# Mutating a nanobody against a stress responsive A/B barrel domain

The target was the Stress responsive A/B Barrel Domain: MIKHIVMWTLKEKAEGASKKENIAKMKAMLESLEDKIEEIKAFEVGVNYNDSKAAHDLLLYSEFEDKDALARYQVHPDHVKVAEFVRAVTEDRAVVDYQL

The starting nanobody, numbered sequentially along its chain, was: EVQLLESGGGEVQPGGSLRLSCAASGFTVSDYAMSWYRQAPGKQREWVSVILGNGITGYAESVKGRFTISRDNAKNTLYLQMSSLRAEDTAVYYCAKYPDEYDLWDIDYWGQGTLVTVKP

In silico complex, binder last:
Amino acid sequence: MIKHIVMWTLKEKAEGASKKENIAKMKAMLESLEDKIEEIKAFEVGVNYNDSKAAHDLLLYSEFEDKDALARYQVHPDHVKVAEFVRAVTEDRAVVDYQL
Amino acid sequence: EVQLLESGGGEVQPGGSLRLSCAASGFTVSDYAMSWYRQAPGKQREWVSVILGNGITGYAESVKGRFTISRDNAKNTLYLQMSSLRAEDTAVYYCAKYPDEYDLWDIDYWGQGTLVTVKP
């Protein structure tokens, strides 16, 4: 199993909306992928509740069978569409990909 | 010194074919994800196709089965073979480089674009 973990911080305002509005929209768009992309084995989107200096705003936890499944997820047209919105509303991104 | 130079655009009849080229310099195309985007007049730039560093490809639903993305590593060139062209394929086509071999989060560089016109 490949674990794909992503954390973002969002812009204060983007796409005609506030950070709070864009967090909600981004979460909904990410969650919509689970039913559309068969390669996804586990998928969880979390909104940060605890403000701190190191905190990010939103997290994706996801699992894939192997590296090729993760690659097929990345190129899936629904993922690309979501990634375009995510790019427009976020200012920073951190990723950890690992395998147990 | 990264450069992306598109070519191969032109006028074509409906049902026709074109092959677009994107000559890359300053990096090795097979080390990065590469994509084609297009922008029709008055519309947002939209994704068309991607090829990852490992050769896995993806396509927008509107072009799947008609367009083929490929690369020639010896020529350091990305291609888009377009067939069964329709009026709605009329757009400026751009190649794009990602900073990573399969992470499509950011786009580093865009080409200048090549115009494809499908005449009614």

All structures and changes in binding were computed predictions, and none was checked by experiment.

## 1. I56→F

In the binder's CDR2 loop, I56 rested against V75 on a target helix. The mutation was predicted to be harmless but brought no gain, and it was not kept. F56 lay against target D68, A71 and R72 instead, apparently an even trade.

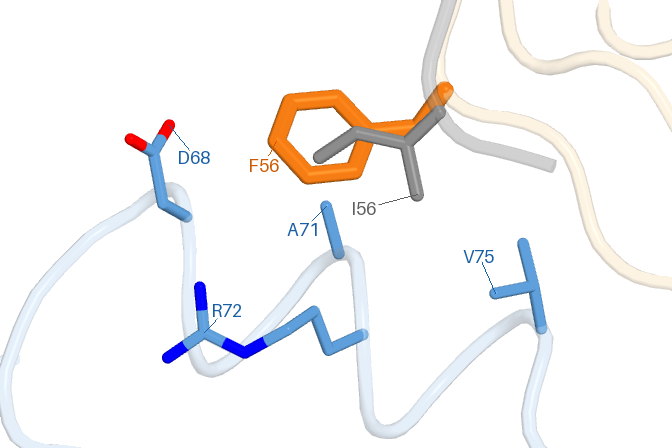
I56→F, with the old side chain in gray, the new in orange, and target D68, A71, R72 and V75 in blue. Here and below, any dashes link polar atoms that lie close in one sampled model; a bond that most other predictions lack is treated as absent in the text.

## 2. L52→W

Binder L52, also in CDR2, touched target A71 and V75. Predicted binding was about the same with tryptophan, and leucine stayed. The nanobody adopted a different pose, perhaps to accommodate the bulky ring, which reached only A71.

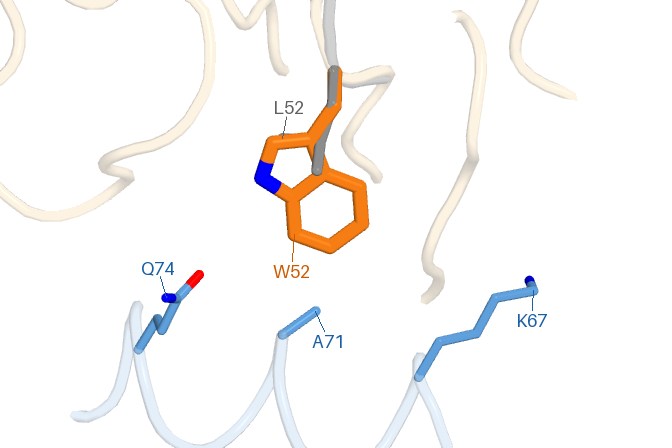
L52→W near target K67, A71 and Q74, with the old binder overlaid on the new pose.

## 3. Y102→N

Y102 in the binder's CDR3 loop only grazed target Q74. The mutant came out level in the prediction and was set aside. N102 made a backbone hydrogen bond to Q74, and the ring it replaced had probably contributed little in this setting.

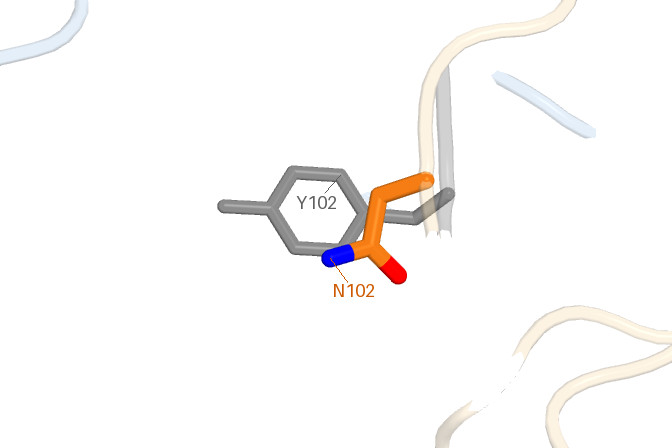
Y102→N, with no target residue near enough to be drawn.

## 4. L52→M

Methionine replaced the branched leucine lying against target A71 and V75. This was a predicted gain, and the mutant became the parent sequence. M52 also reached target Q74, while binder N54 hydrogen-bonded to target D68 and binder I56 met D68 and A71. The flexible chain may have let CDR2 settle closer, outweighing losses such as the hydrogen bond from binder Y37 to target E84.

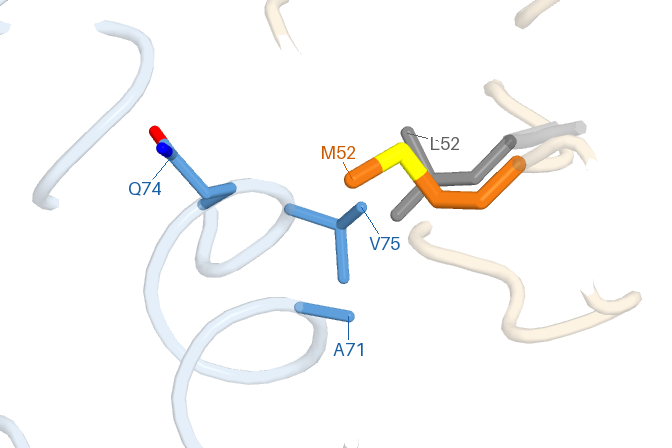
L52→M beside target A71, Q74 and V75.

## 5. M52→L, I56→F and P99→E

Binder M52 touched target A71, Q74 and V75, binder I56 touched D68, A71 and R72, and P99 in CDR3 had no steady partner. The combination came out behind in the prediction and was dropped. E99 formed a salt bridge with target R93, but L52 fell short of Q74 and binder N54 lost its bond to D68. No single mutation could be blamed.

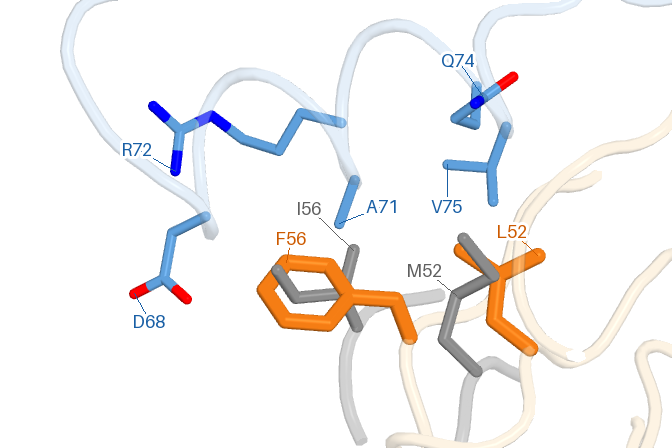
I56→F and M52→L with target D68, A71, R72, Q74 and V75.

## 6. I56→F

Phenylalanine alone was introduced into the M52 parent sequence, where I56 contacted target D68, A71 and R72. Predicted binding was far weaker, and the mutant was discarded. No reliable pose emerged to explain why. Since the same mutation had been harmless alongside L52, its effect seemed to depend on its neighbors.

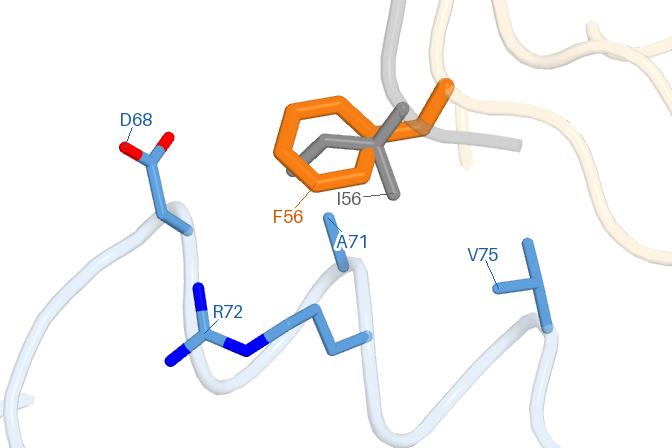
I56→F with target D68, A71, R72 and V75.

## 7. I56→F, P99→E and D103→Y

Binder I56 lay against target D68, A71 and R72, binder P99 lacked a stable contact, and D103 in CDR3 formed a salt bridge with target R93. Together the mutations were predicted to boost binding, and all three entered the parent sequence.

Y103 fitted against target H4, Q74 and V95 and hydrogen-bonded to D97, while binder Y102 now engaged target L70 and the backbone of A71. F56 kept the isoleucine's partners, and E99 found no steady one. A tyrosine spanning the target's strands and helix offered a plausible explanation, although this mutant did not isolate it.

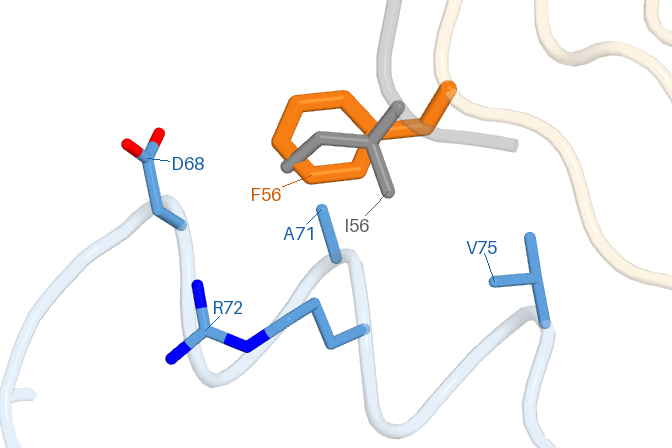
I56→F among target D68, A71, R72 and V75.

## 8. L104→A

L104 in CDR3 touched target V75 and made a backbone hydrogen bond to R87. Alanine brought a large predicted loss and was rejected. A104 held no steady contact, binder Y102 lost its grip on the helix, and binder W105 picked up target H79, A83 and V86. The leucine had probably kept the whole loop in position.

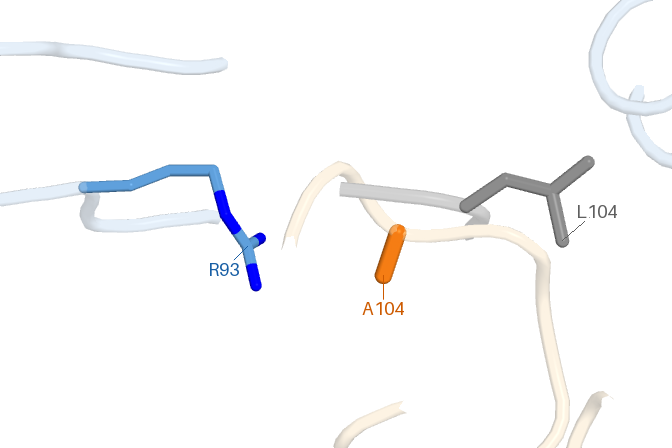
L104→A near target R93, with the old binder overlaid on the new pose.

## 9. Y98→I

Binder Y98, near the start of CDR3, made only glancing contact with target R87. Isoleucine was predicted to be very harmful, so tyrosine remained. The mutant could not be placed with confidence, and so slight a contact did not explain the loss. The ring may have supported the loop from within.

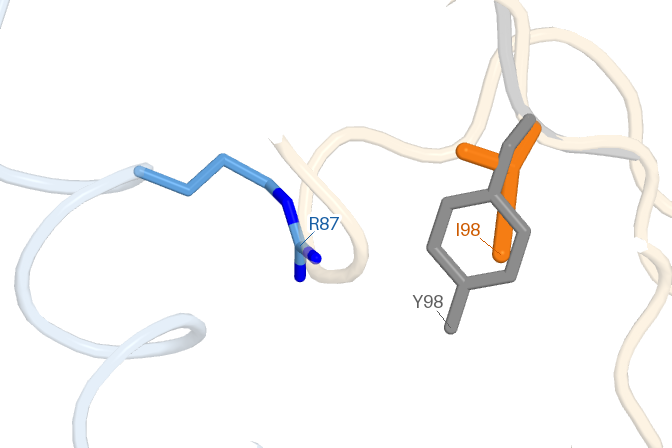
Y98→I near target R87, with the mutant overlaid on the earlier pose.

## 10. W105→T

Binder W105 covered V6, R93 and V95 on the target's strands and made a backbone hydrogen bond to R87. Predicted binding hardly changed, and the parent sequence stood. T105 preserved the backbone bond and the R93 contact, while binder Y37 and D106 gained contacts with R87. The large ring thus appeared dispensable.

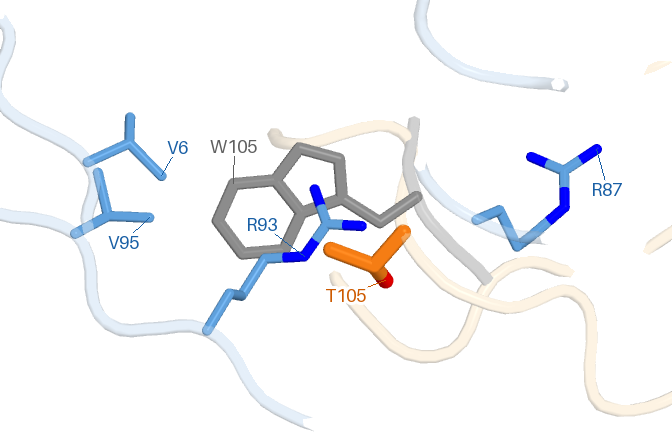
W105→T with target V6, R87, R93 and V95.

## 11. Y102→L

Binder Y102 now lay against target L70 and Q74 and hydrogen-bonded to the backbone of A71. Leucine was predicted to diminish binding and was not adopted. It merely brushed Q74, and binder Y103 and W105 lost some packing too. Once engaged with the helix, the tyrosine seemed to supply a reach and a hydroxyl that leucine lacked.

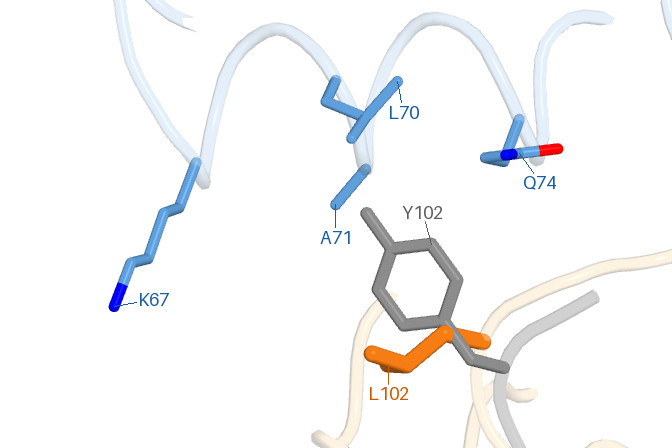
Y102→L beside target K67, L70, A71 and Q74.

## 12. L104→Y, W105→F and I107→V

Binder L104 touched target V75, and binder W105 touched V6, R93 and V95. Both made backbone bonds to target R87, which binder I107 skimmed. The mutant came out far behind in the prediction and was abandoned. Without a trustworthy pose the cause stayed uncertain, although the earlier alanine result cast suspicion on replacing L104.

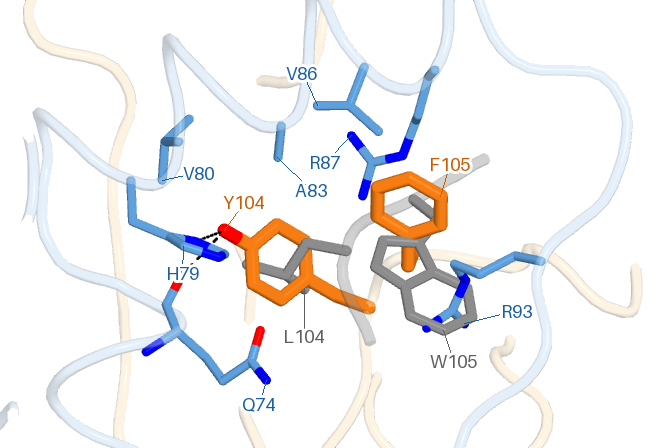
W105→F and L104→Y with target Q74, H79, V80, A83, V86, R87 and R93.

## 13. Y103→Q

Binder Y103 nestled against target H4, Q74 and V95 and hydrogen-bonded to D97. Glutamine produced a large predicted loss and was not kept. Q103 bonded to both Q74 and D97 and still touched V95, but it no longer met H4, and binder Y102 lost its bond to target A71. Hydrogen bonds apparently could not replace the ring's broad packing surface.

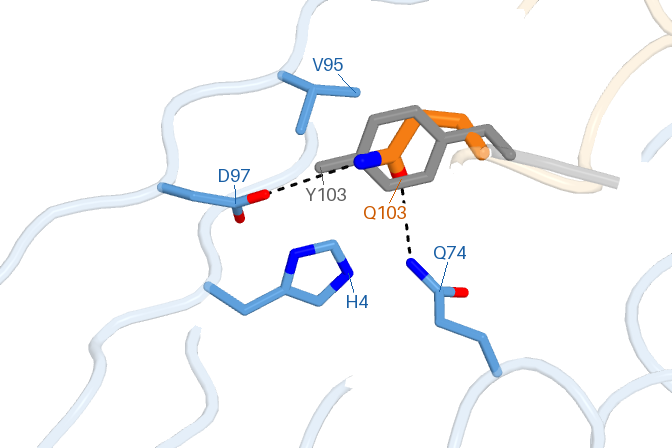
Y103→Q with target H4, Q74, V95 and D97.

## 14. T57→M, Y103→H and D106→Q

In the binder, T57 grazed target V75, Y103 occupied the site around target H4 and D97, and D106 formed a salt bridge with target R93. Predicted binding was much weaker, and none of the mutations was retained. H103 kept target V95 and D97 but missed H4 and Q74, Q106 held R93 without pairing charges, and M57 stayed peripheral. The smaller ring, the lost charge or both could have been responsible.

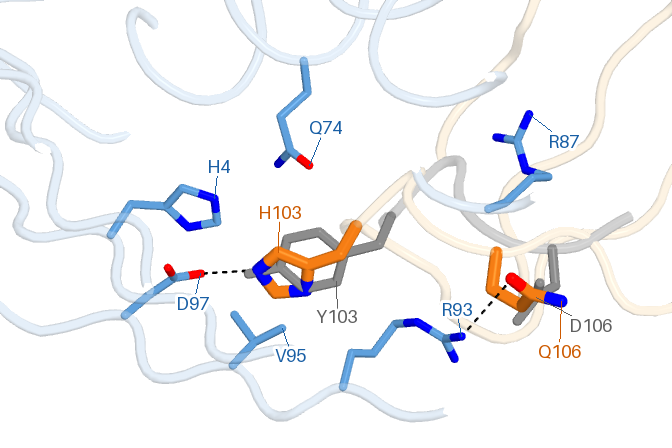
Y103→H and D106→Q with target H4, Q74, R87, R93, V95 and D97.

## 15. Y102→T

Threonine replaced the tyrosine that contacted target L70, Q74 and the backbone of A71. The mutation was predicted to be harmful and was dropped. T102 scarcely reached Q74, and binder Y103 lost its contact there. A short polar chain fell short as leucine had, suggesting that a hydroxyl needed the ring to carry it to the helix.

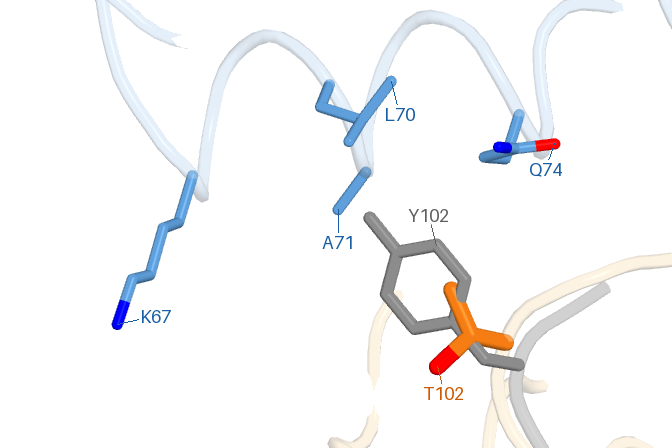
Y102→T beside target K67, L70, A71 and Q74.

## 16. M52→L

Binder M52, which now touched only target Q74 and V75, was returned to leucine. The mutant came out ahead in the prediction and became the parent sequence. L52 contacted V75 alone, binder Y37 gained packing against target E84, and binder L104 left V75. These shifts did not clearly explain the gain. Methionine's earlier advantage may have lapsed once the surrounding loops changed.

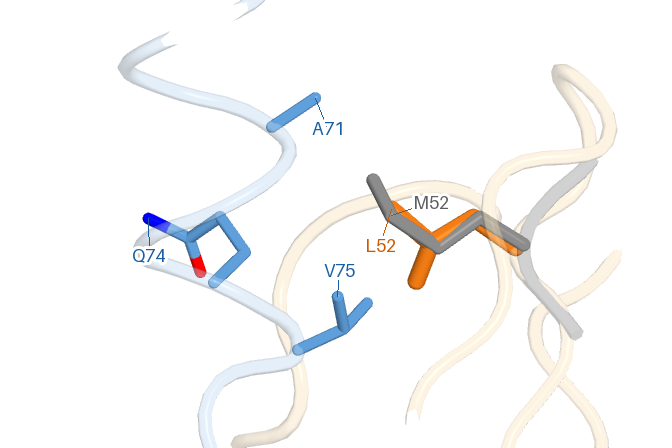
M52→L beside target A71, Q74 and V75.

## 17. F56→L

Binder F56 lay across target D68, A71 and R72. Predicted binding was weaker with leucine, so phenylalanine stayed. L56 touched A71 and V75, giving up D68 and R72. In this background, the flat ring probably covered the carbon portions of those charged side chains better.

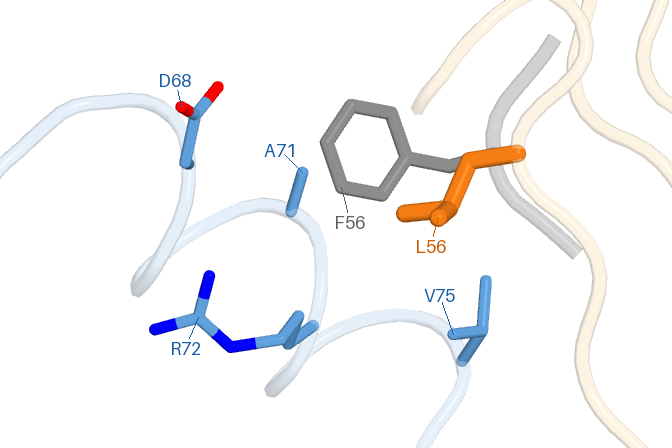
F56→L with target D68, A71, R72 and V75.

## 18. Y102→T, Y103→Q and W105→Y

Binder Y102 contacted target L70, A71 and Q74; binder Y103 met H4, Q74, V95 and D97; and binder W105 met R87, R93 and V95. The result was a predicted loss, and the parent sequence was retained. Q103 hydrogen-bonded to target Q74 and R93, and Y105 to target T90, but T102 hardly touched the helix and binder D106 lost its salt bridge. The new polar contacts seemingly did not repay those losses.

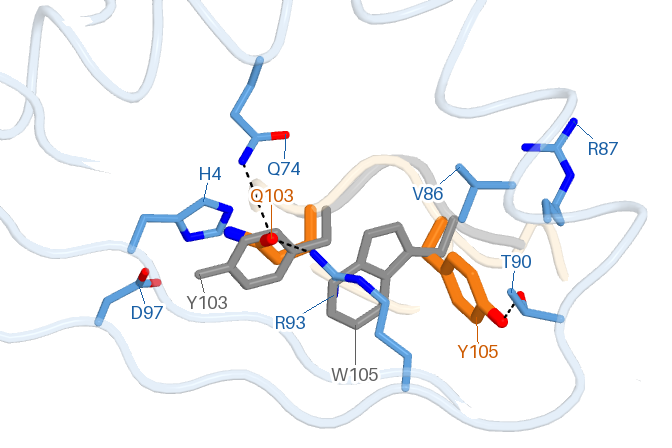
W105→Y and Y103→Q with target H4, Q74, V86, R87, T90, R93 and D97.

## 19. F56→I, Y102→N and W105→Y

Binder F56 and Y102 lined the target helix between D68 and Q74, while binder W105 engaged target R87, R93 and V95. The set was predicted to diminish binding and was not kept. I56 lacked the D68 and R72 contacts, N102 only brushed Q74, and Y105 missed V95. The single mutants pointed to positions 56 and 102 as the likelier causes.

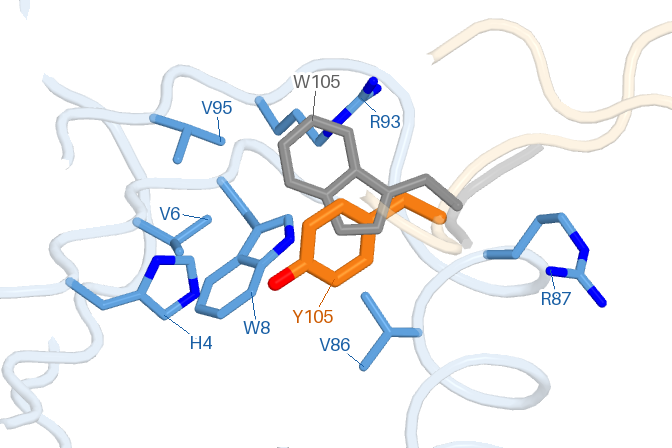
W105→Y with target H4, V6, W8, V86, R87, R93 and V95.

## What the predictions favored

The best design overall was mutant 16: EVQLLESGGGEVQPGGSLRLSCAASGFTVSDYAMSWYRQAPGKQREWVSVILGNGFTGYAESVKGRFTISRDNAKNTLYLQMSSLRAEDTAVYYCAKYEDEYYLWDIDYWGQGTLVTVKP

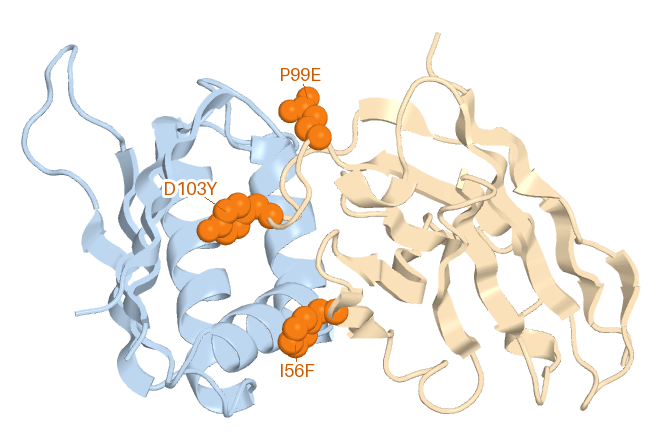
The whole final complex, with the target pale blue, the binder pale orange and the side chains that differ from the start as orange spheres.

This design carried I56→F, P99→E and D103→Y, had a confidently modelled interface, and came out far ahead of the start in the prediction. It differed from the discarded mutant 5 only at position 103, which singled out that tyrosine as helpful. E99 was never tested alone.

The predictions favored neighboring tyrosines in CDR3, each combining ring packing with a hydrogen bond. Binder Y103 suited the site formed by target H4, Q74, V95 and D97, and binder Y102 suited the helix at L70, A71 and Q74. With these in place, CDR2 did best with phenylalanine at 56, over target D68, A71 and R72, and leucine at 52, against V75.

Binder L104 and W105 made backbone bonds to target R87, and the acidic binder D106 paired with target R93. Framework residues Y37 and W47, never mutated, completed the interface at target E84, P77 and V80.

Although position 105 tolerated a much smaller side chain, the predictions argued against shrinking L104, replacing Y98 with an aliphatic residue, or trading the engaged tyrosines for smaller side chains, even ones able to form hydrogen bonds.